Researcher: The target is the regulatory protein RecX from Micrococcales, possibly just one domain of it.

Target sequence: MAPAPPPSLAEQEEHARELALRILTAAPKSRAQLAQRLAAKGVDESITERLLDRFEQVGLLDDGELAAMIVRTRFAEKKQSRRAIAQELNRKGISGPVAEAALDQLDDEDESQAALELARGRLRRTAGLSPEVRIRRALGALGRKGYSPGIAMTSIRAALAEEGDDADREWDV

Starting minibinder: MSEKEKKKEVLIKIIINALEKIQKFFKKIAKKDGGQNPEEAVYQLKFWLKIAKFKIEELEKEEE

The two are predicted to dock like this:
């Protein structure tokens, strides 16, 4: 008894398309993520590339749009730095010019303001502790959001200066 | 406009209206829970609309 014949190219392409649509229905994917998922399911590379080209042509894959959404949501909701967001984009298979274009939504002023707000909050929670402990804890908090030590220290110094200026104003009254 | 084209247009409108109602519903849930970002939820709903449009357009090509 002979085994069943292998699927035709057309059958393989239709199966890949159905699988890809199921994957995308569950969650949006970058081109690289979808390619990886199809490869893990045994879809031939040439079939995958033709399908992904088609999906890009019709807008089902749009790494720029996905990256832009990630940048907006991670910055607005989590105050993550440009660097931390870039790392997430890279983990999702989005890098180079596409990632750079999405990150351009954030200007330096927006990032500096977010870092300053984080520093203010951390310093308020550590009022009364030694200056060394306050700075160390604030640096840790900003570091967890992906701010470089330079940006973090600049923000912490600005927030501490605001505390000093407020104290001087109260005295000058 | 042919009977088939009128039927497809009505189906598309019905699907779009349903998806818009679902979009509004998920926005309300996302805000209430505070755990799911509303923009991410809206992005997913819009993406389901893109998939539906793609499937309808593929049906149109098969009828050529």
């Amino acid at each position: 008894m002979a085994p069943a014949p292998p699927p035709s190219l057309a059958e393989q392409e239709e199966h890949a398309r159905e699988l890809a649509l199921r994957i995308l229905t569950a969650a949006p994917k970058s081109r690289a993520q979808l390619a990886q998922r199809l490869a893990a399911k045994g879809v031939d590379e040439s079939i995958t590339e033709r399908l992904l080209d088609r999906f890009e042509q019709v807008g089902l894959l749009d790494d720029g749009e996905l990256a832009a959404m990630i940048v907006r949501t991670r910055f607005a909701e989590k105050k993550q730095s440009r660097r931390a967001i870039a790392q997430e984009l890279n983990r999702k298979g989005i890098s180079g010019p596409v990632a750079e274009a999405a990150l351009d939504q954030l200007d330096d002023e927006d990032e500096s303001q977010a870092a300053l707000e984080l520093a203010r909050g951390r310093l308020r929670r550590t009022a009364g502790l030694s200056p060394e402990v306050r700075i160390r804890r604030a640096l840790g908090a900003l570091g967890r959001k992906g701010y470089s030590p330079g940006i973090a220290m600049t923000s912490i110094r600005a927030a501490l200066a605001e505390e000093g200026d407020d104290a001087d104003r109260e005295w000058d009254v | 406009m042919s009977e088939k084209e009128k039927k497809k247009e009505v189906l598309i409108k019905i699907i779009i209206n349903a998806l818009e109602k679902i979009q509004k519903f998920f926005k309300k849930i996302a805000k209430k829970d505070g755990g799911q970002n509303p923009e991410e939820a809206v992005y997913q709903l819009k993406f389901w609309l893109k998939i539906a449009k793609f499937k309808i357009e593929e049906l149109e090509k098969e009828e050529e």

Modeller: All the structures and outcomes here come from computational predictions assessed at the interface, not from measurements.

Researcher: The first candidate makes the edit Q44H in the binder's second helix. What happens?

Modeller: The modelled interface is about as good as before. Histidine rests against the target's Pro28 just as glutamine does, and binder Ile51 gains a contact with target Leu60. The starting design stays.

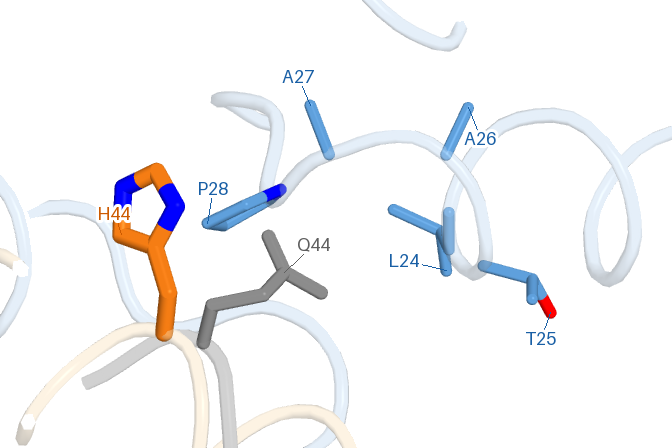
Q44H beside target residues Leu24 to Pro28, with the old side chain gray, the new one orange and the target's residues blue. In every panel, a dashed line is a polar contact in that particular model; some don't hold up in repeat predictions, and the text doesn't count them.

Researcher: What about E40L, W48L and F54Q, all in that helix?

Modeller: They are predicted to be tolerated, but bring no advantage and are not kept. Leu40 loses a salt bridge to target Arg74, Leu48 loses a hydrogen bond to target Thr25, and Gln54 retains only target Leu60 from phenylalanine's broad, mostly hydrophobic patch. New hydrogen bonds from binder Gln44 and Lys50 to the target's backbone may compensate.

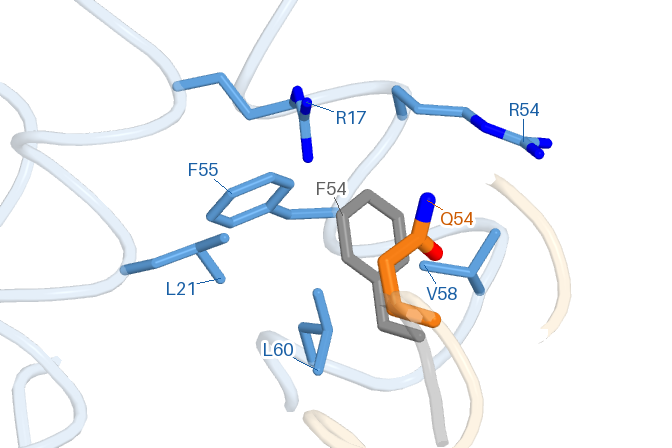
F54Q with target Arg17, Leu21, Phe55, Val58 and Leu60.

Researcher: And E39L, K50Q and F54L?

Modeller: The modelled interface deteriorates sharply, and the binder can no longer be placed reliably. The edits remove salt bridges to target Arg72 and Glu65, along with the ring lying against target Leu21 and Phe55. Losing several anchors at once may be the cause.

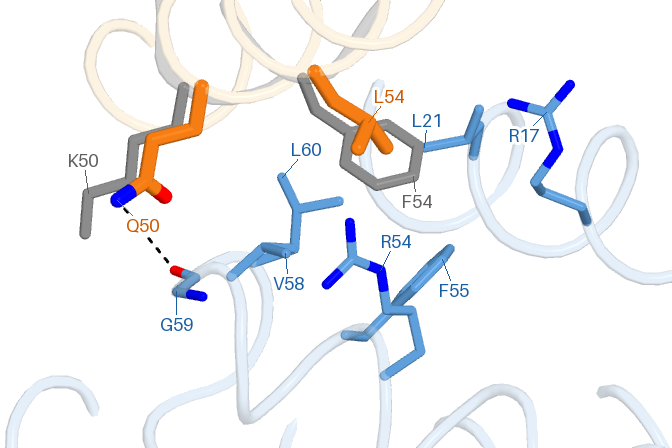
F54L and K50Q with target Leu21, Phe55, Val58, Gly59 and Leu60.

Researcher: How do G35I, K50R and F54Y fare?

Modeller: The modelled interface improves, making this the best design so far. Arg50 keeps the salt bridge to target Glu65 and adds a hydrogen bond to the backbone of target Gly59. Tyr54 preserves the aromatic packing against target Arg17, Leu21, Phe55, Val58 and Leu60, while Ile35, in the binder's loop, makes no lasting contact. Arginine's extra bond may help, but its effect is not isolated.

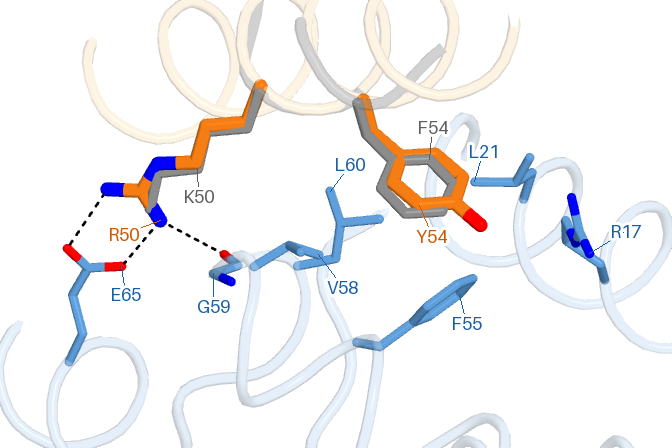
F54Y and K50R with target Leu21, Phe55, Gly59, Leu60 and Glu65.

Researcher: From there, what do Y43A, F47L and Y54R do?

Modeller: They are predicted to be severely damaging, leave no dependable binding arrangement, and are dropped. Three binder rings disappear: Tyr43 from target Pro28, Glu65, Leu66 and Met69, Phe47 from target Leu24, Pro28 and Leu60, and Tyr54 from its patch. Smaller or charged replacements probably cover this largely nonpolar surface poorly.

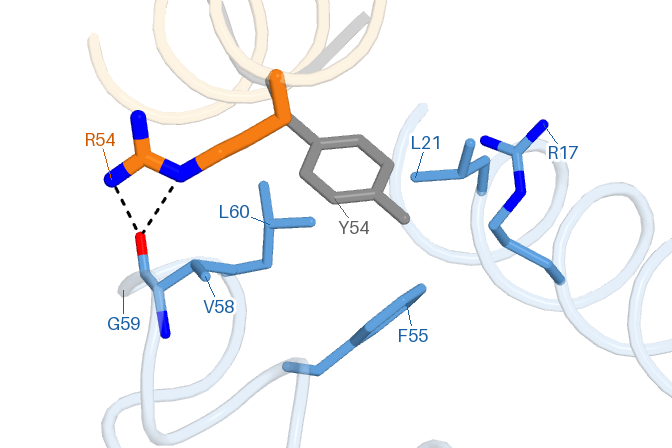
Y54R with target Arg17, Leu21, Phe55, Val58 and Leu60.

Researcher: What about E40Q, W48N and R50H?

Modeller: Again the modelled interface deteriorates greatly, with the binder's placement uncertain, so none is kept. The old side chains form salt bridges with target Arg74 and Glu65 and hydrogen bonds with the target backbone at Thr25 and Gly59. The replacements may lack the charge or reach to sustain these links.

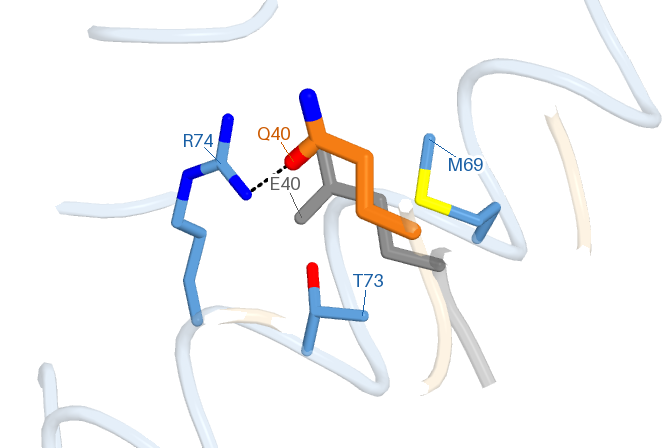
E40Q with target Met69, Thr73 and Arg74.

Researcher: And G34V, Y43F and K55M?

Modeller: This combination is predicted to be advantageous and becomes the best design so far. Phe43 gives up tyrosine's hydrogen bond to target Glu65 but keeps its packing, suggesting that the ring matters more than the hydroxyl. Met55 offers target Leu21 a nonpolar partner in place of lysine, and loop residue Val34 has no stable target contact. The binder's first helix also engages: Lys7 meets target Glu14 and Val10 meets target Glu18, although Glu3 nears the similarly charged target Glu11. No single edit can take the credit.

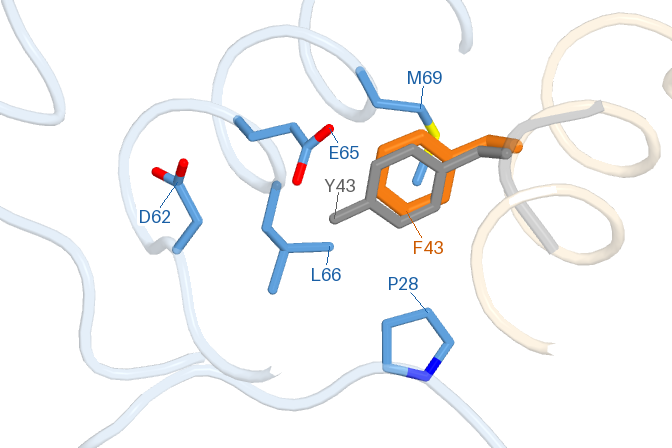
Y43F with target Pro28, Glu65, Leu66 and Met69.

Researcher: What does A52L do alone?

Modeller: It improves the modelled interface and is carried forward. Neither side chain at this second-helix position holds onto the target, but neighbouring binder Ile51 gains target Leu21 and Leu60, while some other packing is lost, including against target Thr25. The larger leucine may act indirectly, adjusting how the helix sits.

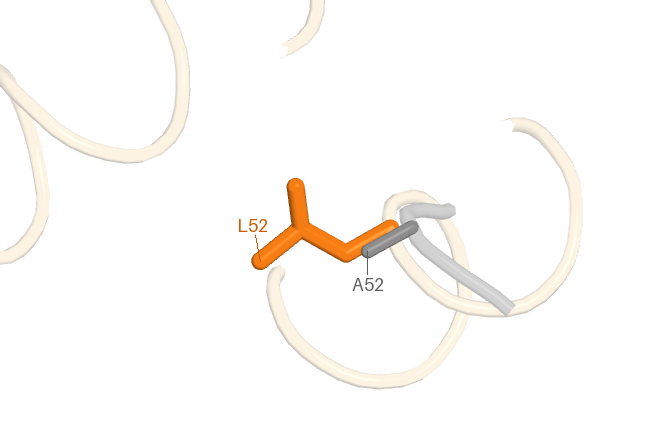
A52L, with no target residue near enough to be drawn.

Researcher: And L59A, further along that helix?

Modeller: The modelled interface deteriorates, so binder Leu59 stays. Neither residue makes a persistent target contact, so the contacts offer no explanation. Leucine may support the binder's own fold.

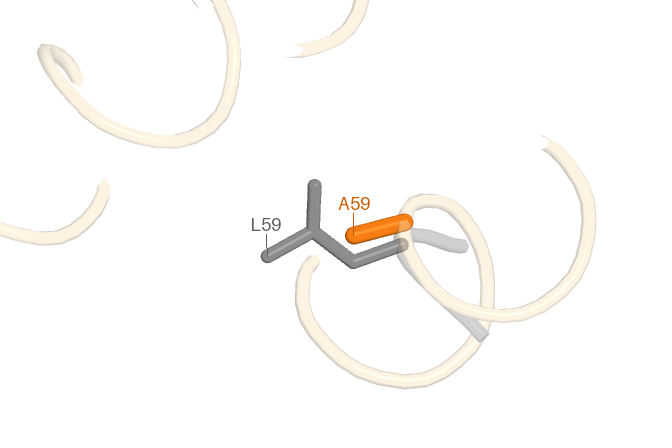
L59A, with no target residue close enough to show.

Researcher: What about P38A, at the start of the helix?

Modeller: It is predicted to be very damaging and is discarded. Proline and alanine both only graze target Glu77, and binder Ile51 loses target Leu21, which seems little for so large an effect. Proline's rigidity may set the geometry where loop meets helix.

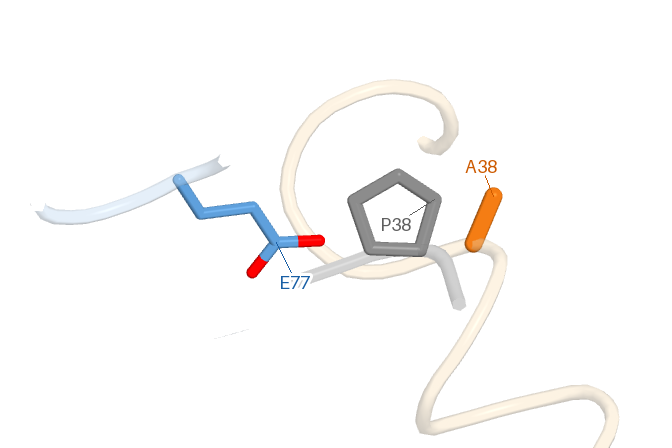
P38A with target Glu77.

Researcher: How do N37G, Q44N and I51V compare?

Modeller: The modelled interface holds level, and the best design so far stands. Gly37 almost loses target Glu77, Asn44 still meets target Pro28, and the shorter Val51 keeps target Leu60 but not Leu21 or Leu24. New contacts of binder Ala18 with target Thr25, and binder Phe47 with target Ala27, may offset this.

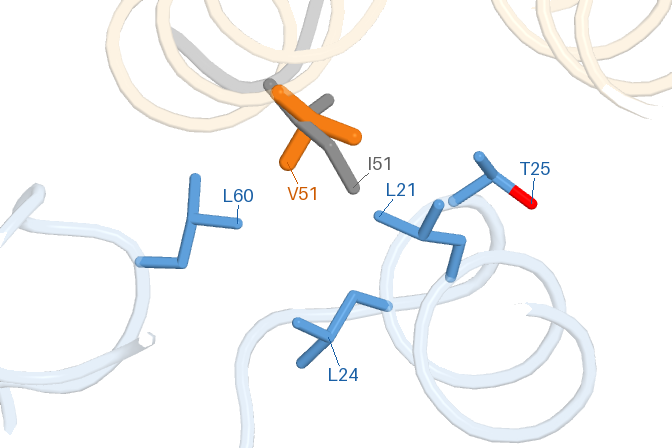
I51V with target Leu21, Leu24, Thr25 and Leu60.

Researcher: And Q36N, in the loop?

Modeller: It is predicted to be neutral and is not adopted. Glutamine has no regular partner on the target, and the similar asparagine merely brushes target Glu77.

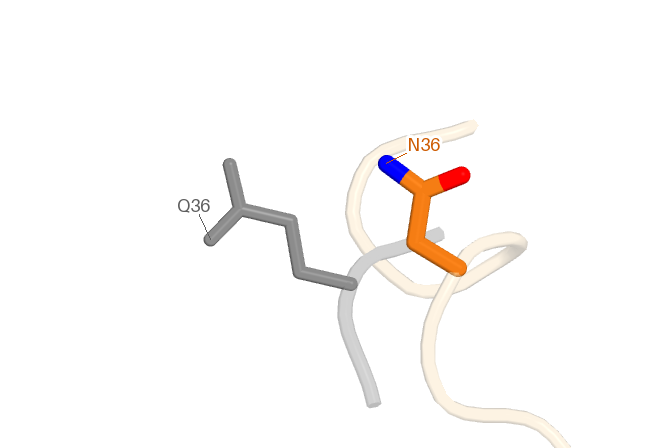
Q36N, with no target residue within drawing range.

Researcher: What happens with V10R, F43E and E58W?

Modeller: The modelled interface deteriorates badly, and the candidate is set aside. Arg10 and Glu43 form salt bridges with target Glu18 and Arg72 respectively, and Trp58 trades its predecessor's bridge to target Arg17 for packing. However, position 43 loses target Pro28, Glu65 and Leu66, and binder Glu39 loses its packing against target Arg72 and Thr73. Putting a charge where a ring covered nonpolar surface is a plausible cause, though not an isolated one.

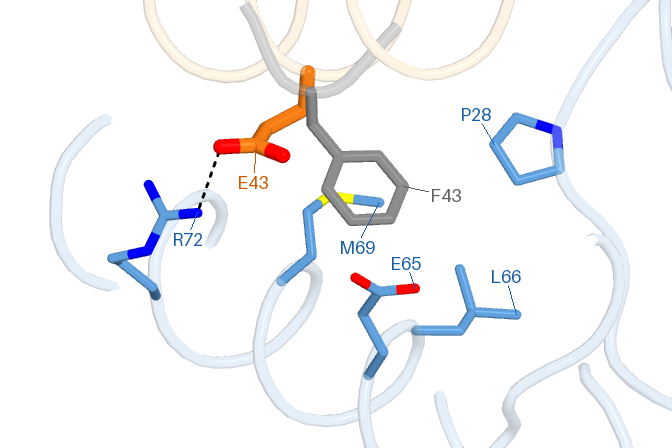
F43E with target Pro28, Glu65, Leu66, Met69 and Arg72.

Researcher: What if E58W comes with K7H and L11E instead?

Modeller: That set is predicted to be tolerated, without a gain, and is not kept. His7 adds a hydrogen bond to target Glu18. Trp58 lies against target Arg17, which now forms a salt bridge with binder Glu11, though nearby target Glu14 and Glu18 may repel that new charge. This suggests that E58W alone does not explain the previous decline.

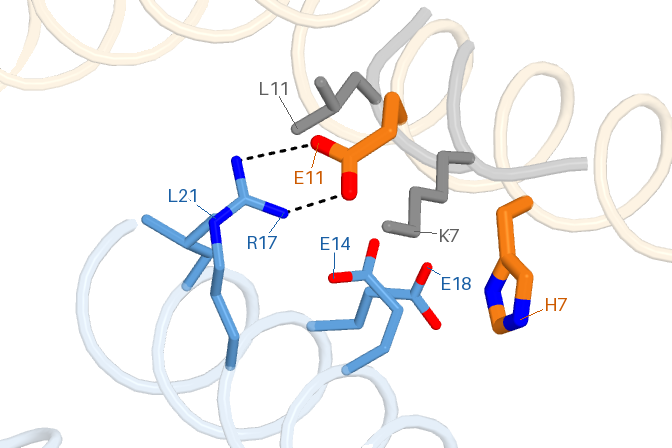
L11E and K7H with target Glu14, Arg17, Glu18 and Leu21.

Researcher: And K21H, in the first helix?

Modeller: The modelled interface is no better or worse, so binder Lys21 remains. Histidine keeps the contact with target Thr25 and adds target Ala26, while binder Asn17, Ala18 and Ile51 also reach that threonine. Extra contacts do not guarantee improvement.

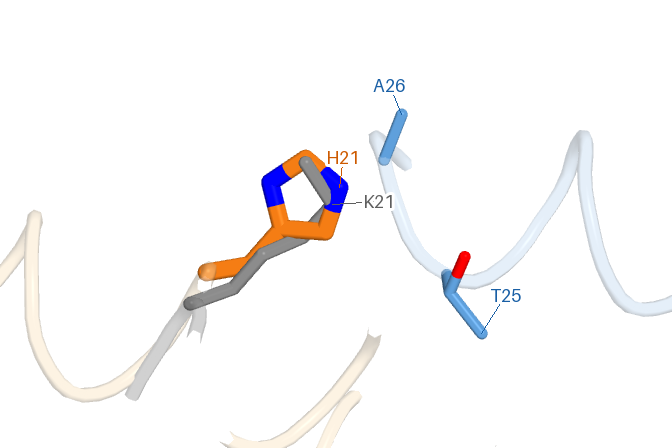
K21H with target Thr25 and Ala26.

Researcher: What does E39Q do?

Modeller: It is predicted to make little difference and is not carried forward. Glutamine replaces the salt bridge to target Arg72 with a hydrogen bond and loses contact with target Thr73. A neutral polar partner seems sufficient here.

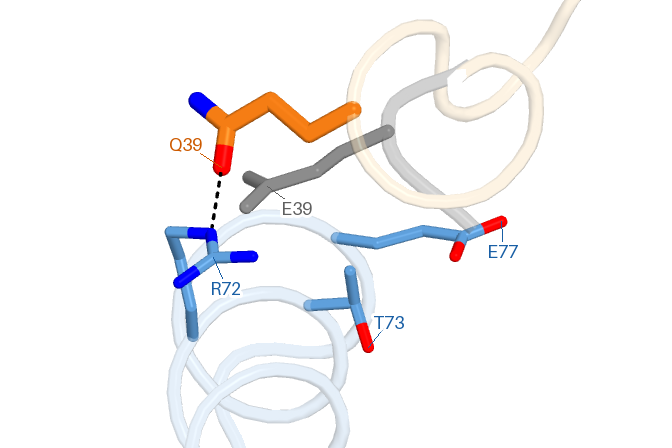
E39Q with target Arg72, Thr73 and Glu77.

Researcher: Which design is best overall?

Modeller: The one carrying G34V, G35I, Y43F, K50R, A52L, F54Y and K55M. Its modelled interface improves greatly on the starting one and is predicted with confidence.

Final sequence: MSEKEKKKEVLIKIIINALEKIQKFFKKIAKKDVIQNPEEAVFQLKFWLRILKYMIEELEKEEE

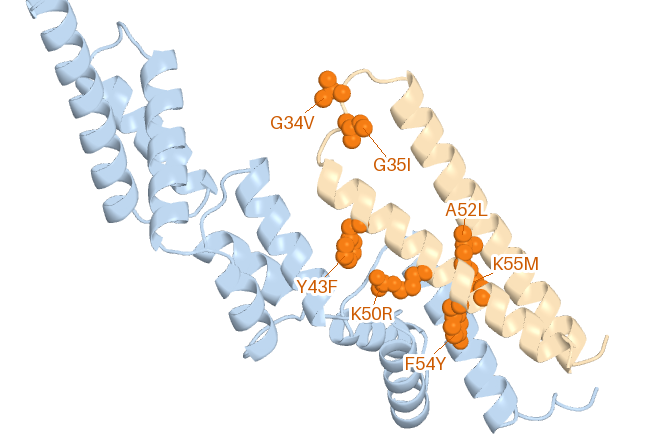
The whole final complex, with the target pale blue, the binder pale orange and side chains that differ from the start as orange spheres.

Researcher: What does this target want from a binder?

Modeller: The predictions favor a helix with an aromatic, hydrophobic face. Binder Phe43 covers target Pro28, Leu66 and Met69, Phe47 covers target Leu24, Pro28 and Leu60, and Tyr54 covers target Leu21, Phe55, Val58 and Leu60. Nonpolar binder Ile51 and Met55 fill in beside target Leu21.

Around that face they favor polar partners: binder Arg50 for target Glu65 and the Gly59 backbone, and glutamate or glutamine at binder position 39 for target Arg72. Binder Glu40 and Glu58 pair with target Arg74 and Arg17, and binder Trp48 bonds to the backbone of target Thr25, though these three, like the ring at 54, are replaceable in some combinations.

The predictions also favor binder Pro38, Leu52 and Leu59, probably for structural support, despite their scant contact with the target. They argue against alanine at those positions, against removing several rings or polar anchors together without compensating contacts, and, less certainly, against a charge at binder position 43.